The target was a fumarylacetoacetase-like C-terminal domain-containing protein from Alphaproteobacteria.

Target sequence: MSGPLDDPRLARGMAAQAELRRKALAEGARPIGWKVGFGAPAGLAKLKITAPIVGFLLDRNVLASGATVPLSRFAMPVAEPEVAVEMGSDLPGGSDEAAAAAAIATLGPAIELADFAPLDDPEAILSGNIFQRHVIFGPRLPRPGGDTSGLVSTVTRNGAEVPAPDDVTANTGRIVTIVRHVADTLAAIGETLRAGDVIIAGSITPPLILNPEDRELVNALSPIGEVAVRFS

Starting minibinder sequence: MKFFFDIFDDDEKNFYKKVYKVDKELQKLYKEYKNFSPDQKSLFLAIYYKFSDVAMFNDSDAMDEVLILLEEFKKFKKQ

Predicted structure:
């Protein structure tokens, strides 16, 4: 069976990313989980890949809900409202859907902030950890199996609602599929998806390209809760 | 640590000015979105998704096409 890193560009990119992560951990950063990117049809086509690419999350990149982020420190700030998935148990690569579903404990809203560059080489993108700069988490509640039934994301930007799909997984794919893919990718680089890890599962809306006039983004994931970030 | 946004050449900076202009026009239309007809919602979302794709991949010619589509949308919306 082909694996998630059979593409040499992805294998090289993930090796460079793993070294970047190792250095951060050696400096005292604590791992908190993982992210996915470029999994929507346009991203897959542009990078000529067949599944989203995987990046890492560290404690030093987490901001509290409601934090103010100075946009002047970004070249091209991009915000992504997402679903966060918390693992309740370890999940090895090669796990089936039932095992992956059983390993999921909670879901909740998140916002990711990236400092984007217009690269089309997945090796380069992976090497820089997929432009990752910050993640902001809202509350998470038990959702056995990663069940998204009844979840509705209302995204507001500067107090106005941004058009978003009714199905929070429409642009990302099913939560269980994303979790399996992350587990498979981690196994390929000698890592394991662990209990307590949080995965941000990809942008619910198209990525939001921020501009200097942006003041606030809220991702309200009813009925679980909401998360906000402010800009200066 | 210094950010690298000053490393963009003049063409890249001009592209992102165009991106911000289109984004601001889209944000004005967000307020009206709930009142769009189903056909208007579908067309607006197609333009919005195309804008996001084009902006993320720095395709200046495609962004000019997005601007044209957006102006055409605004004309048809008023009919």
């Amino acid at each position: 069976m082909s694996g998630p890193l059979d593409d040499p560009r992805l294998a090289r990119g993930m090796a460079a990313q793993a070294e970047l992560r190792r250095k951060a951990l050696a400096e005292g950063a604590r791992p908190i989980g993982w992210k996915v990117g470029f999994g929507a049809p346009a991203g897959l086509a542009k990078l000529k890949i067949t599944a989203p690419i995987v990046g890492f999350l560290l404690d030093r990149n987490v901001l509290a809900s409601g934090a103010t982020v100075p946009l002047s420190r970004f070249a091209m700030p991009v915000a992504e409202p997402e679903v966060a998935v918390e693992m309740g148990s370890d999940l090895p690569g090669g796990s089936d859907e039932a095992a992956a579903a059983a390993a999921i404990a909670t879901l909740g809203p998140a916002i990711e902030l990236a400092d984007f560059a217009p690269l089309d080489d997945p090796e380069a993108i992976l090497s820089g950890n997929i432009f990752q700069r910050h993640v902001i988490f809202g509350p998470r509640l038990p959702r056995p199996g990663g069940d998204t039934s009844g979840l509705v994301s209302t995204v507001t930007r500067n107090g106005a609602e941004v058009p978003a799909p009714d199905d929070v997984t429409a642009n990302t794919g099913r939560i269980v599929t994303i979790v399996r893919h992350v587990a498979d990718t981690l196994a390929a680089i000698g890592e394991t998806l662990r209990a307590g890890d949080v995965i941000i599962a990809g942008s619910i809306t198209p990525p939001l390209i921020l501009n200097p006039e942006d003041r606030e983004l809220v991702n309200a994931l009813s009925p679980i809760g909401e998360v906000a970030v402010r800009f200066s | 640590m210094k950010f690298f946004f000053d490393i963009f050449d003049d063409d890249e900076k001009n592209f992102y000015k165009k991106v911000y202009k289109v984004d601001k026009e889209l944000q004005k239309l967000y307020k009206e979105y709930k009142n769009f007809s189903p056909d208007q919602k579908s067309l607006f979302l197609a333009i919005y998704y195309k804008f996001s794709d084009v902006a993320m991949f720095n395709d200046s010619d495609a962004m000019d096409e997005v601007l044209i589509l957006l102006e055409e949308f605004k004309k048809f919306k008023k009919q």

All structures and binding outcomes described here were computed, and none was measured experimentally.

The first trial combined the binder substitutions Gln27→Pro and Asn58→Gln, and predicted affinity was essentially unchanged, so the starting design was retained. In the first helix, Gln27 had rested against target Arg157, whereas proline only grazed target Ala160 and Glu161. At loop position 58, glutamine met target Pro118 just as asparagine had. Proline usually strains a helix, but no net cost was evident here.

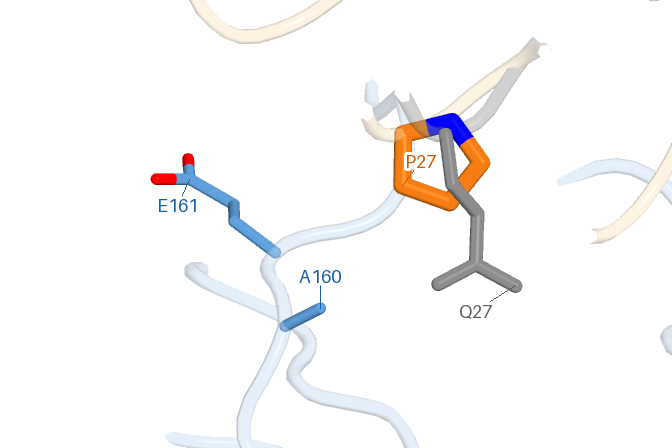
Gln27→Pro near target Ala160 and Glu161, with the old binder laid onto the new pose; in the close-ups, old side chains are gray, new ones orange and target residues blue. Only one of the repeated predictions is pictured each time, with dashes for its possible hydrogen bonds; the text counts only contacts that most of the models share.

Phe5→Asn with Gln27→Arg ranked far lower than the starting design and was discarded. Loop residue Phe5 had lain against target Ala75, and Gln27 against target Arg157, but the variant could not be placed reliably on the target. Repulsion between the two arginines was one possible cause, and loss of the aromatic ring another.

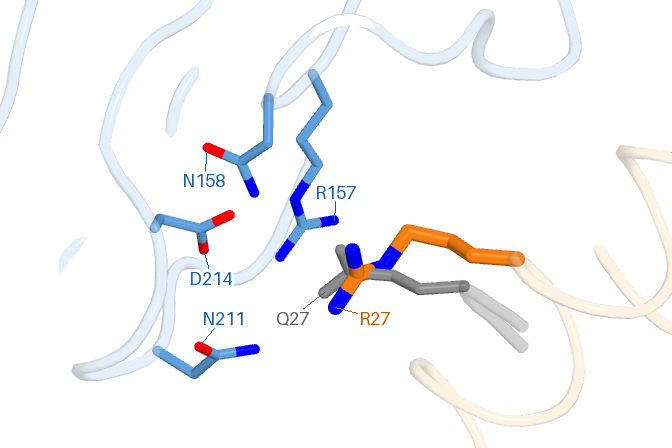
Gln27→Arg with target Arg157, Asn158, Asn211 and Asp214.

Tyr33→Phe and Ser52→Met together were inferior by the score and were not kept. Phenylalanine preserved the first helix's contact with target Pro163. In the second helix, methionine exchanged the serine's hydrogen bond to the backbone of target Pro207 for nonpolar contact with Pro207 and Ile209, while binder Phe51 and Ala55 lost their hold on Ile209. The longer side chain may have crowded a site suited to a small hydrogen-bond donor.

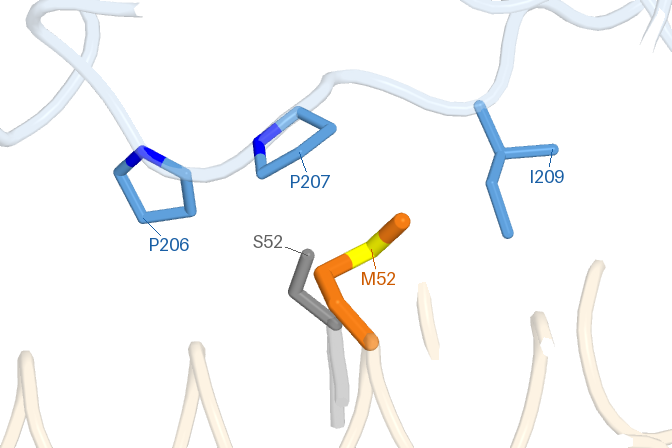
Ser52→Met with target Pro206, Pro207 and Ile209.

With Tyr20→Asp and Asp23→Asn, both in the first helix, predicted affinity decreased sharply, and the pair was rejected. Tyr20 had covered target Asn211 and Pro212, but aspartate found no stable partner. Asp23 had formed a salt bridge with target Arg157 and a hydrogen bond to Asn211, whereas the neutral asparagine bonded only to the backbone of target Ile209. Either loss could have contributed.

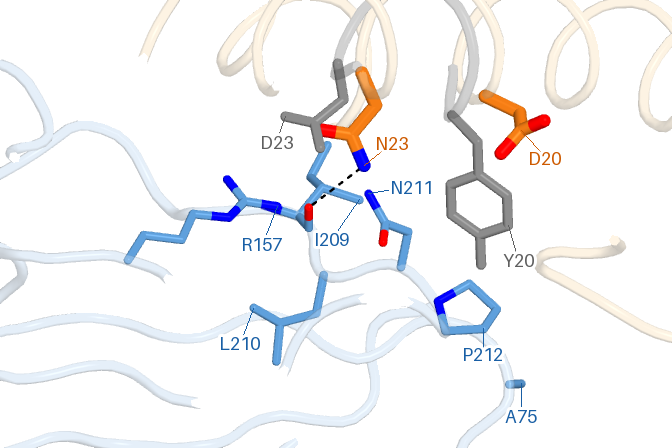
Tyr20→Asp and Asp23→Asn with target Arg157, Ile209, Asn211 and Pro212.

The next trial, Tyr30→Ile with Leu45→Trp, ranked below the starting design and was dropped. In the first helix, position 30 shifted from target Val162 and Pro163 to Ala160 and Pro163. In the second, tryptophan spread over target Pro163, Ala164, Pro165 and Pro206, where leucine had only brushed Pro163. However, binder Tyr48, Tyr49 and Met56 lost contacts with target Pro206, Asn171 and Val78, respectively, suggesting that the added bulk displaced other packing.

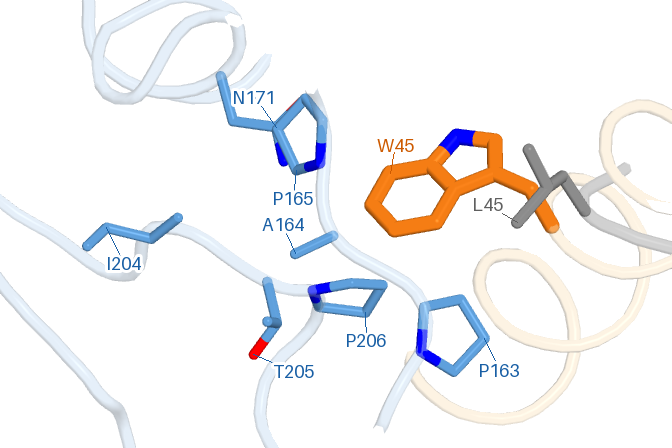
Leu45→Trp with target Pro163, Ala164, Pro165 and Pro206.

Gln27→Leu and Tyr49→Ile left the ranking about level and were not adopted. Leucine kept the contact with target Arg157 and added Val162. In the second helix, isoleucine gave up the tyrosine's hydrogen bond to target Asn171 and most of its packing on Pro206. Either the effects offset one another or both were small.

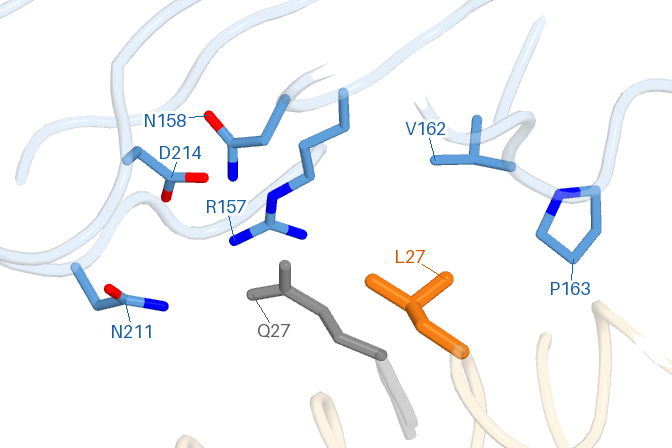
Gln27→Leu with target Arg157, Val162 and Pro163.

Phe5→Tyr alone made no appreciable difference to predicted affinity, so phenylalanine stayed. The more polar ring lost the contact with target Ala75 and made no steady replacement, which suggested that this loop contact contributed little.

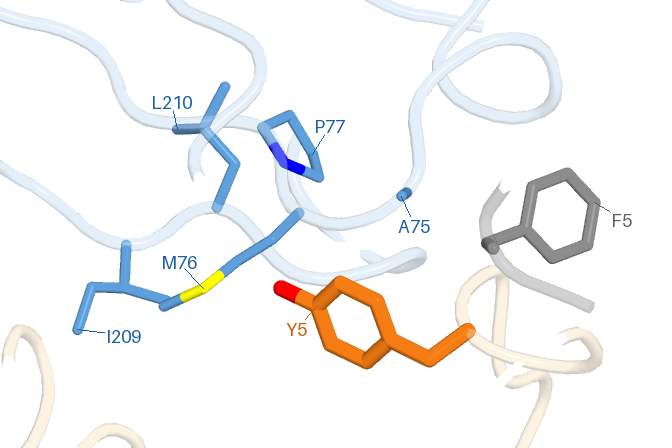
Phe5→Tyr near target Ala75 and Met76, with the old binder laid onto the new pose.

A variant carrying Gln27→Asn and Phe44→Met scored on a par with the starting design and was set aside. The shorter amide only skimmed target Arg157 and Asn211, and methionine in the second helix touched target Pro163 as lightly as phenylalanine had. Position 27 thus appeared tolerant of several uncharged side chains.

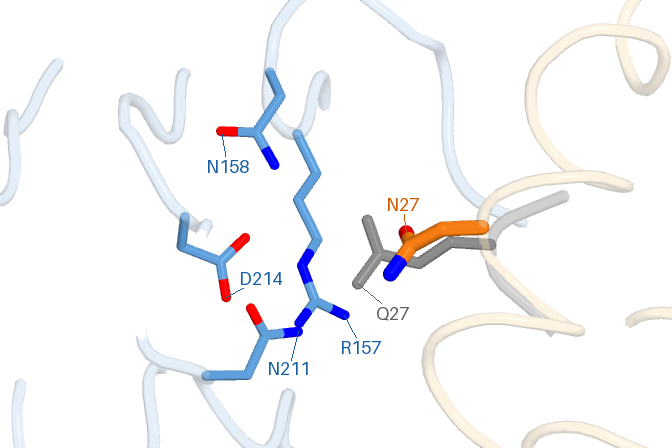
Gln27→Asn with target Arg157 and Asn211.

Phe5→Trp ranked neither higher nor lower to any real extent and was not retained. The larger ring made only glancing contact with target Ala75, Leu210 and Asn211. Binder Lys34 lost its salt bridge to target Glu161, as in the other trials that ranked level, so that bridge seemed dispensable.

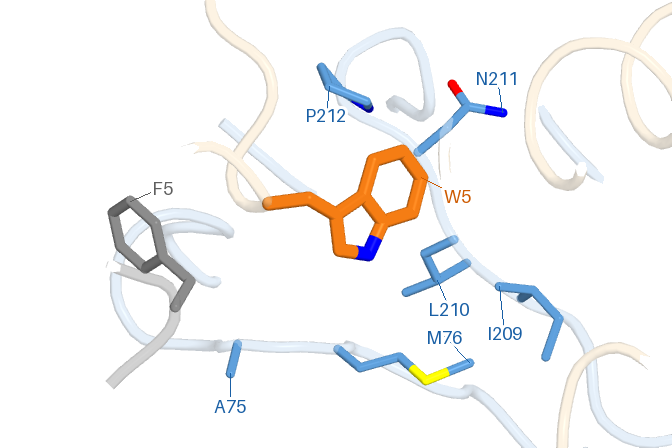
Phe5→Trp near target Ala75, Leu210 and Asn211, with the old binder laid onto the new pose.

Predicted affinity increased with Tyr49→His, and this variant became the best design so far. The smaller ring stayed against target Pro206 but lost the tyrosine's hydrogen bond and packing with Asn171. Elsewhere, binder Tyr30 gained a hydrogen bond and packing with target Arg157, and binder Leu45 reached target Ala164. Since only one residue changed, the gain belonged to histidine, which may have let both helices settle more favorably.

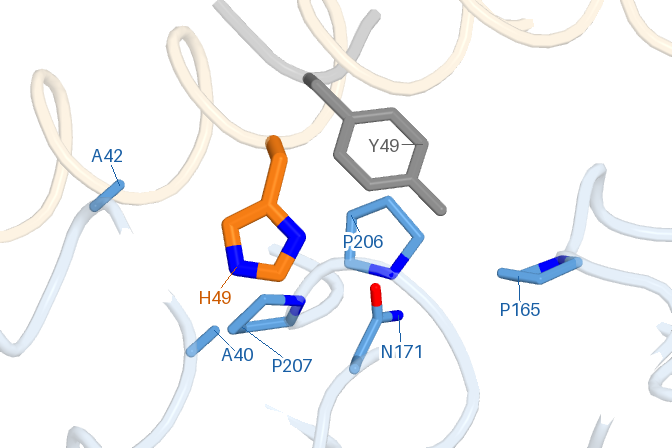
Tyr49→His with target Asn171, Pro206 and Pro207.

Added to that design, Phe8→His and Tyr16→Leu proved superior by the score, and both were carried forward. Loop residue Phe8 had by then lain against target Ala75; histidine kept that contact and added a hydrogen bond to its backbone, which a phenyl ring cannot form. In the first helix, leucine only brushed target Ala75 and Met76, where tyrosine had rested on Met76. The new bond was a plausible source of the gain, although neither substitution was tested alone.

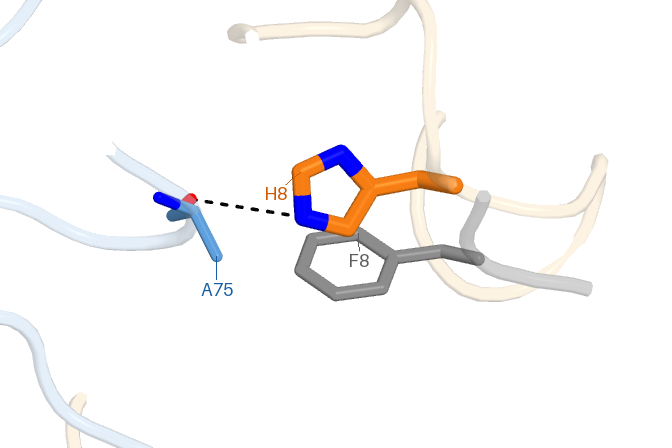
Phe8→His with target Ala75.

Tyr30→Arg with Tyr48→Trp ranked far below the best design so far and was rejected. Tyr30 had hydrogen-bonded to target Arg157 and lain along Ala160 to Pro163. Arginine kept only Val162 and Pro163 and brought a positive charge close to Arg157. In the second helix, tryptophan extended beyond target Pro206 to Val162, Pro163, Thr205 and Leu208, but binder Leu45 and Met56 lost contacts. Repulsion and crowding may both have outweighed the wider packing.

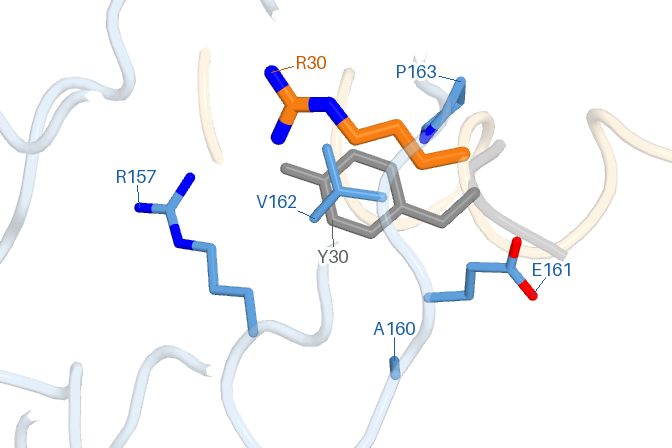
Tyr30→Arg with target Arg157, Ala160, Glu161, Val162 and Pro163.

Lys2→Met and Asn58→Phe raised predicted affinity and gave a new best design so far. Loop residue Lys2 had scarcely reached target Ser72, and methionine made no lasting contact. Asn58 had met only target Pro118, whereas phenylalanine lay across Met76, Phe116, Ala117 and Pro118. Covering this nonpolar patch was the likelier explanation, though it was not isolated. Binder Leu16, Val19 and His49 also gained packing on target Met76, Ile209 and Asn171, respectively, while His8 lost its contacts with target Ala75.

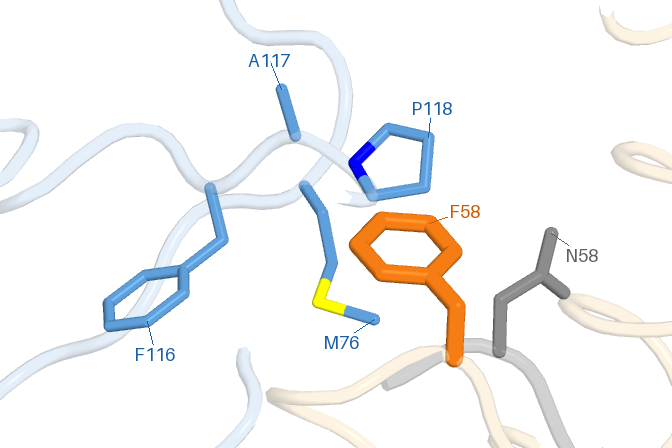
Asn58→Phe with target Met76, Phe116, Ala117 and Pro118.

The pair Phe5→Gln and Leu45→Asn was inferior to that design by the score and was discarded. Phe5 had only grazed target Leu119, while glutamine bonded to the backbone of target Arg73 and lay along Arg73 to Ala75. Asparagine, however, surrendered nearly all of the leucine's packing on target Pro163 to Pro165, and binder Tyr30 lost its hold on target Arg157. The new loop contacts apparently could not compensate for losses along the helices.

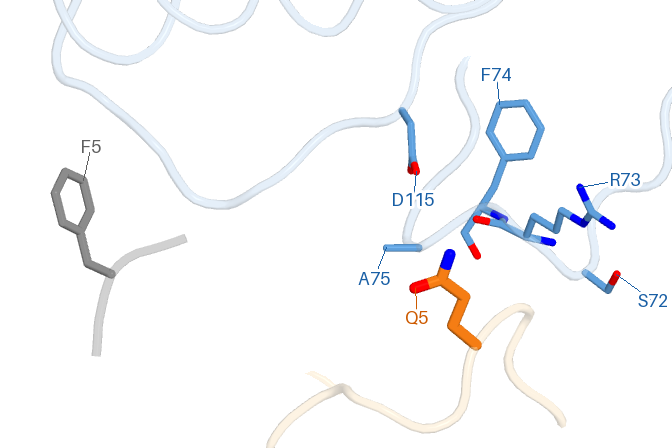
Phe5→Gln with target Arg73, Phe74 and Ala75, with the old binder laid onto the new pose.

Phe15→Pro together with Asp23→Glu produced a large decrease in predicted affinity, and neither was kept. Phe15 had lightly touched target Met76, and proline had no steady contact. Glutamate preserved the salt bridge to target Arg157 and the hydrogen bond to Asn211, yet the binder shifted and its Tyr30 separated from Arg157. Proline may have distorted the first helix, or the longer acid may have pushed it out of position.

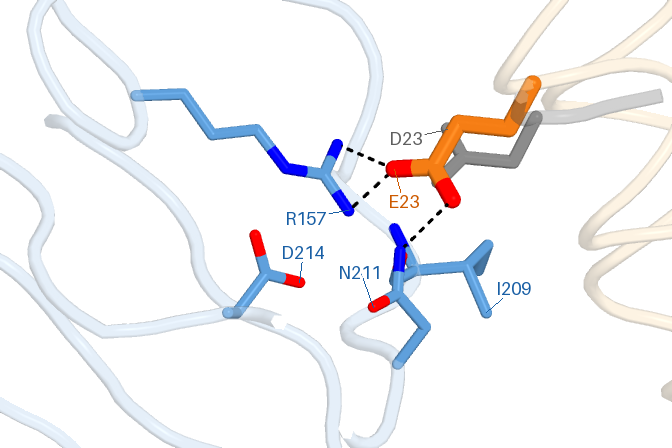
Asp23→Glu with target Arg157, Asn211 and Asp214.

Phe3→Ile and Phe51→Met ranked lower, leaving the best design so far in place. Loop position 3 traded a faint contact with target Arg133 for packing on Ser72. In the second helix, the flexible methionine failed to reproduce the contact of Phe51 with target Ile209. Binder Asp23 and Tyr30 also lost their hydrogen bonds to target Asn211 and Arg157, so the ring may have helped to position the wider interface.

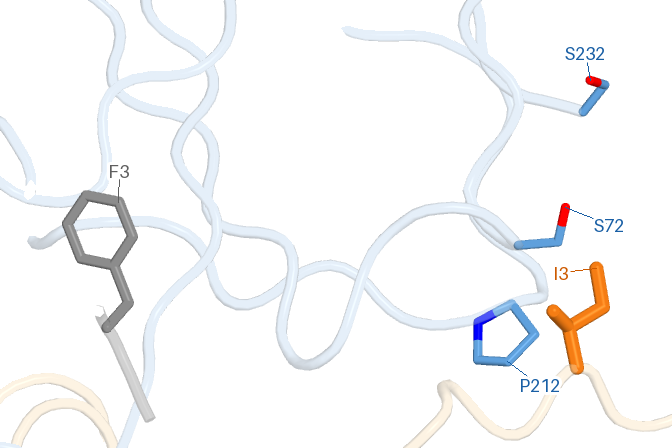
Phe3→Ile near target Ser72, with the old binder laid onto the new pose.

On its own, Asp23→Asn was greatly inferior by the score and was rejected. A hydrogen bond to the backbone of target Ile209 again replaced the salt bridge to Arg157 and the bond to Asn211. Because the two side chains are nearly the same size, the result pointed to the negative charge as the important property.

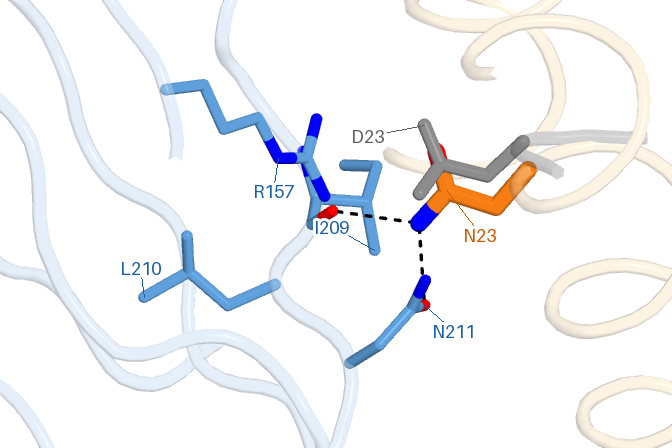
Asp23→Asn with target Arg157, Ile209 and Asn211.

The best design overall carried Lys2→Met, Phe8→His, Tyr16→Leu, Tyr49→His and Asn58→Phe. It ranked far higher than the starting design, and its interface was predicted with confidence. In this model, His49 hydrogen-bonded to target Asn171, while Met2 and His8 lay outside the main interface.

Final minibinder sequence: MMFFFDIHDDDEKNFLKKVYKVDKELQKLYKEYKNFSPDQKSLFLAIYHKFSDVAMFFDSDAMDEVLILLEEFKKFKKQ

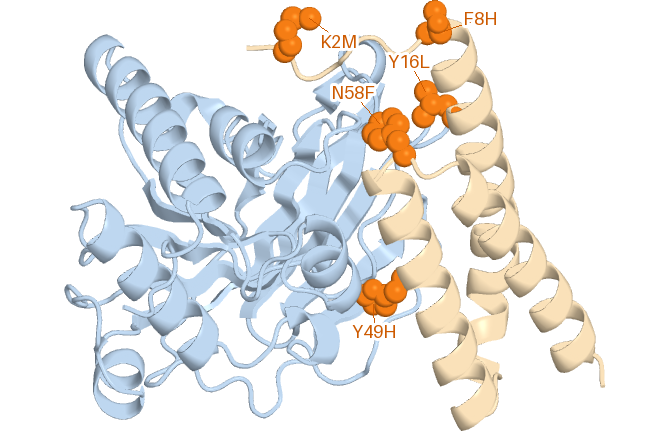
The whole final complex, with the target in pale blue, the binder in pale orange and side chains that differ from the start as orange spheres.

The predictions favored a binder anchored on target Arg157 by aspartate at position 23 and tyrosine at 30, with Tyr20 over target Asn211 and Pro212. In the second helix they favored a compact polar ring, histidine, at 49 and, less certainly because these were changed only in pairs, leucine at 45 against target Pro163 to Pro165, phenylalanine at 51 against Ile209, and serine at 52 for the Pro207 backbone. An aromatic residue at 58 appeared to suit the nonpolar patch around target Phe116. Position 5 accepted other aromatic rings and position 27 several uncharged residues. The clearest substitution to avoid was one that neutralized Asp23. Variants with arginine near target Arg157, tryptophan at 45 or 48, or proline at 15 also ranked lower, and broader contact at one position did not raise predicted affinity when it came with the loss of these anchoring and packing interactions.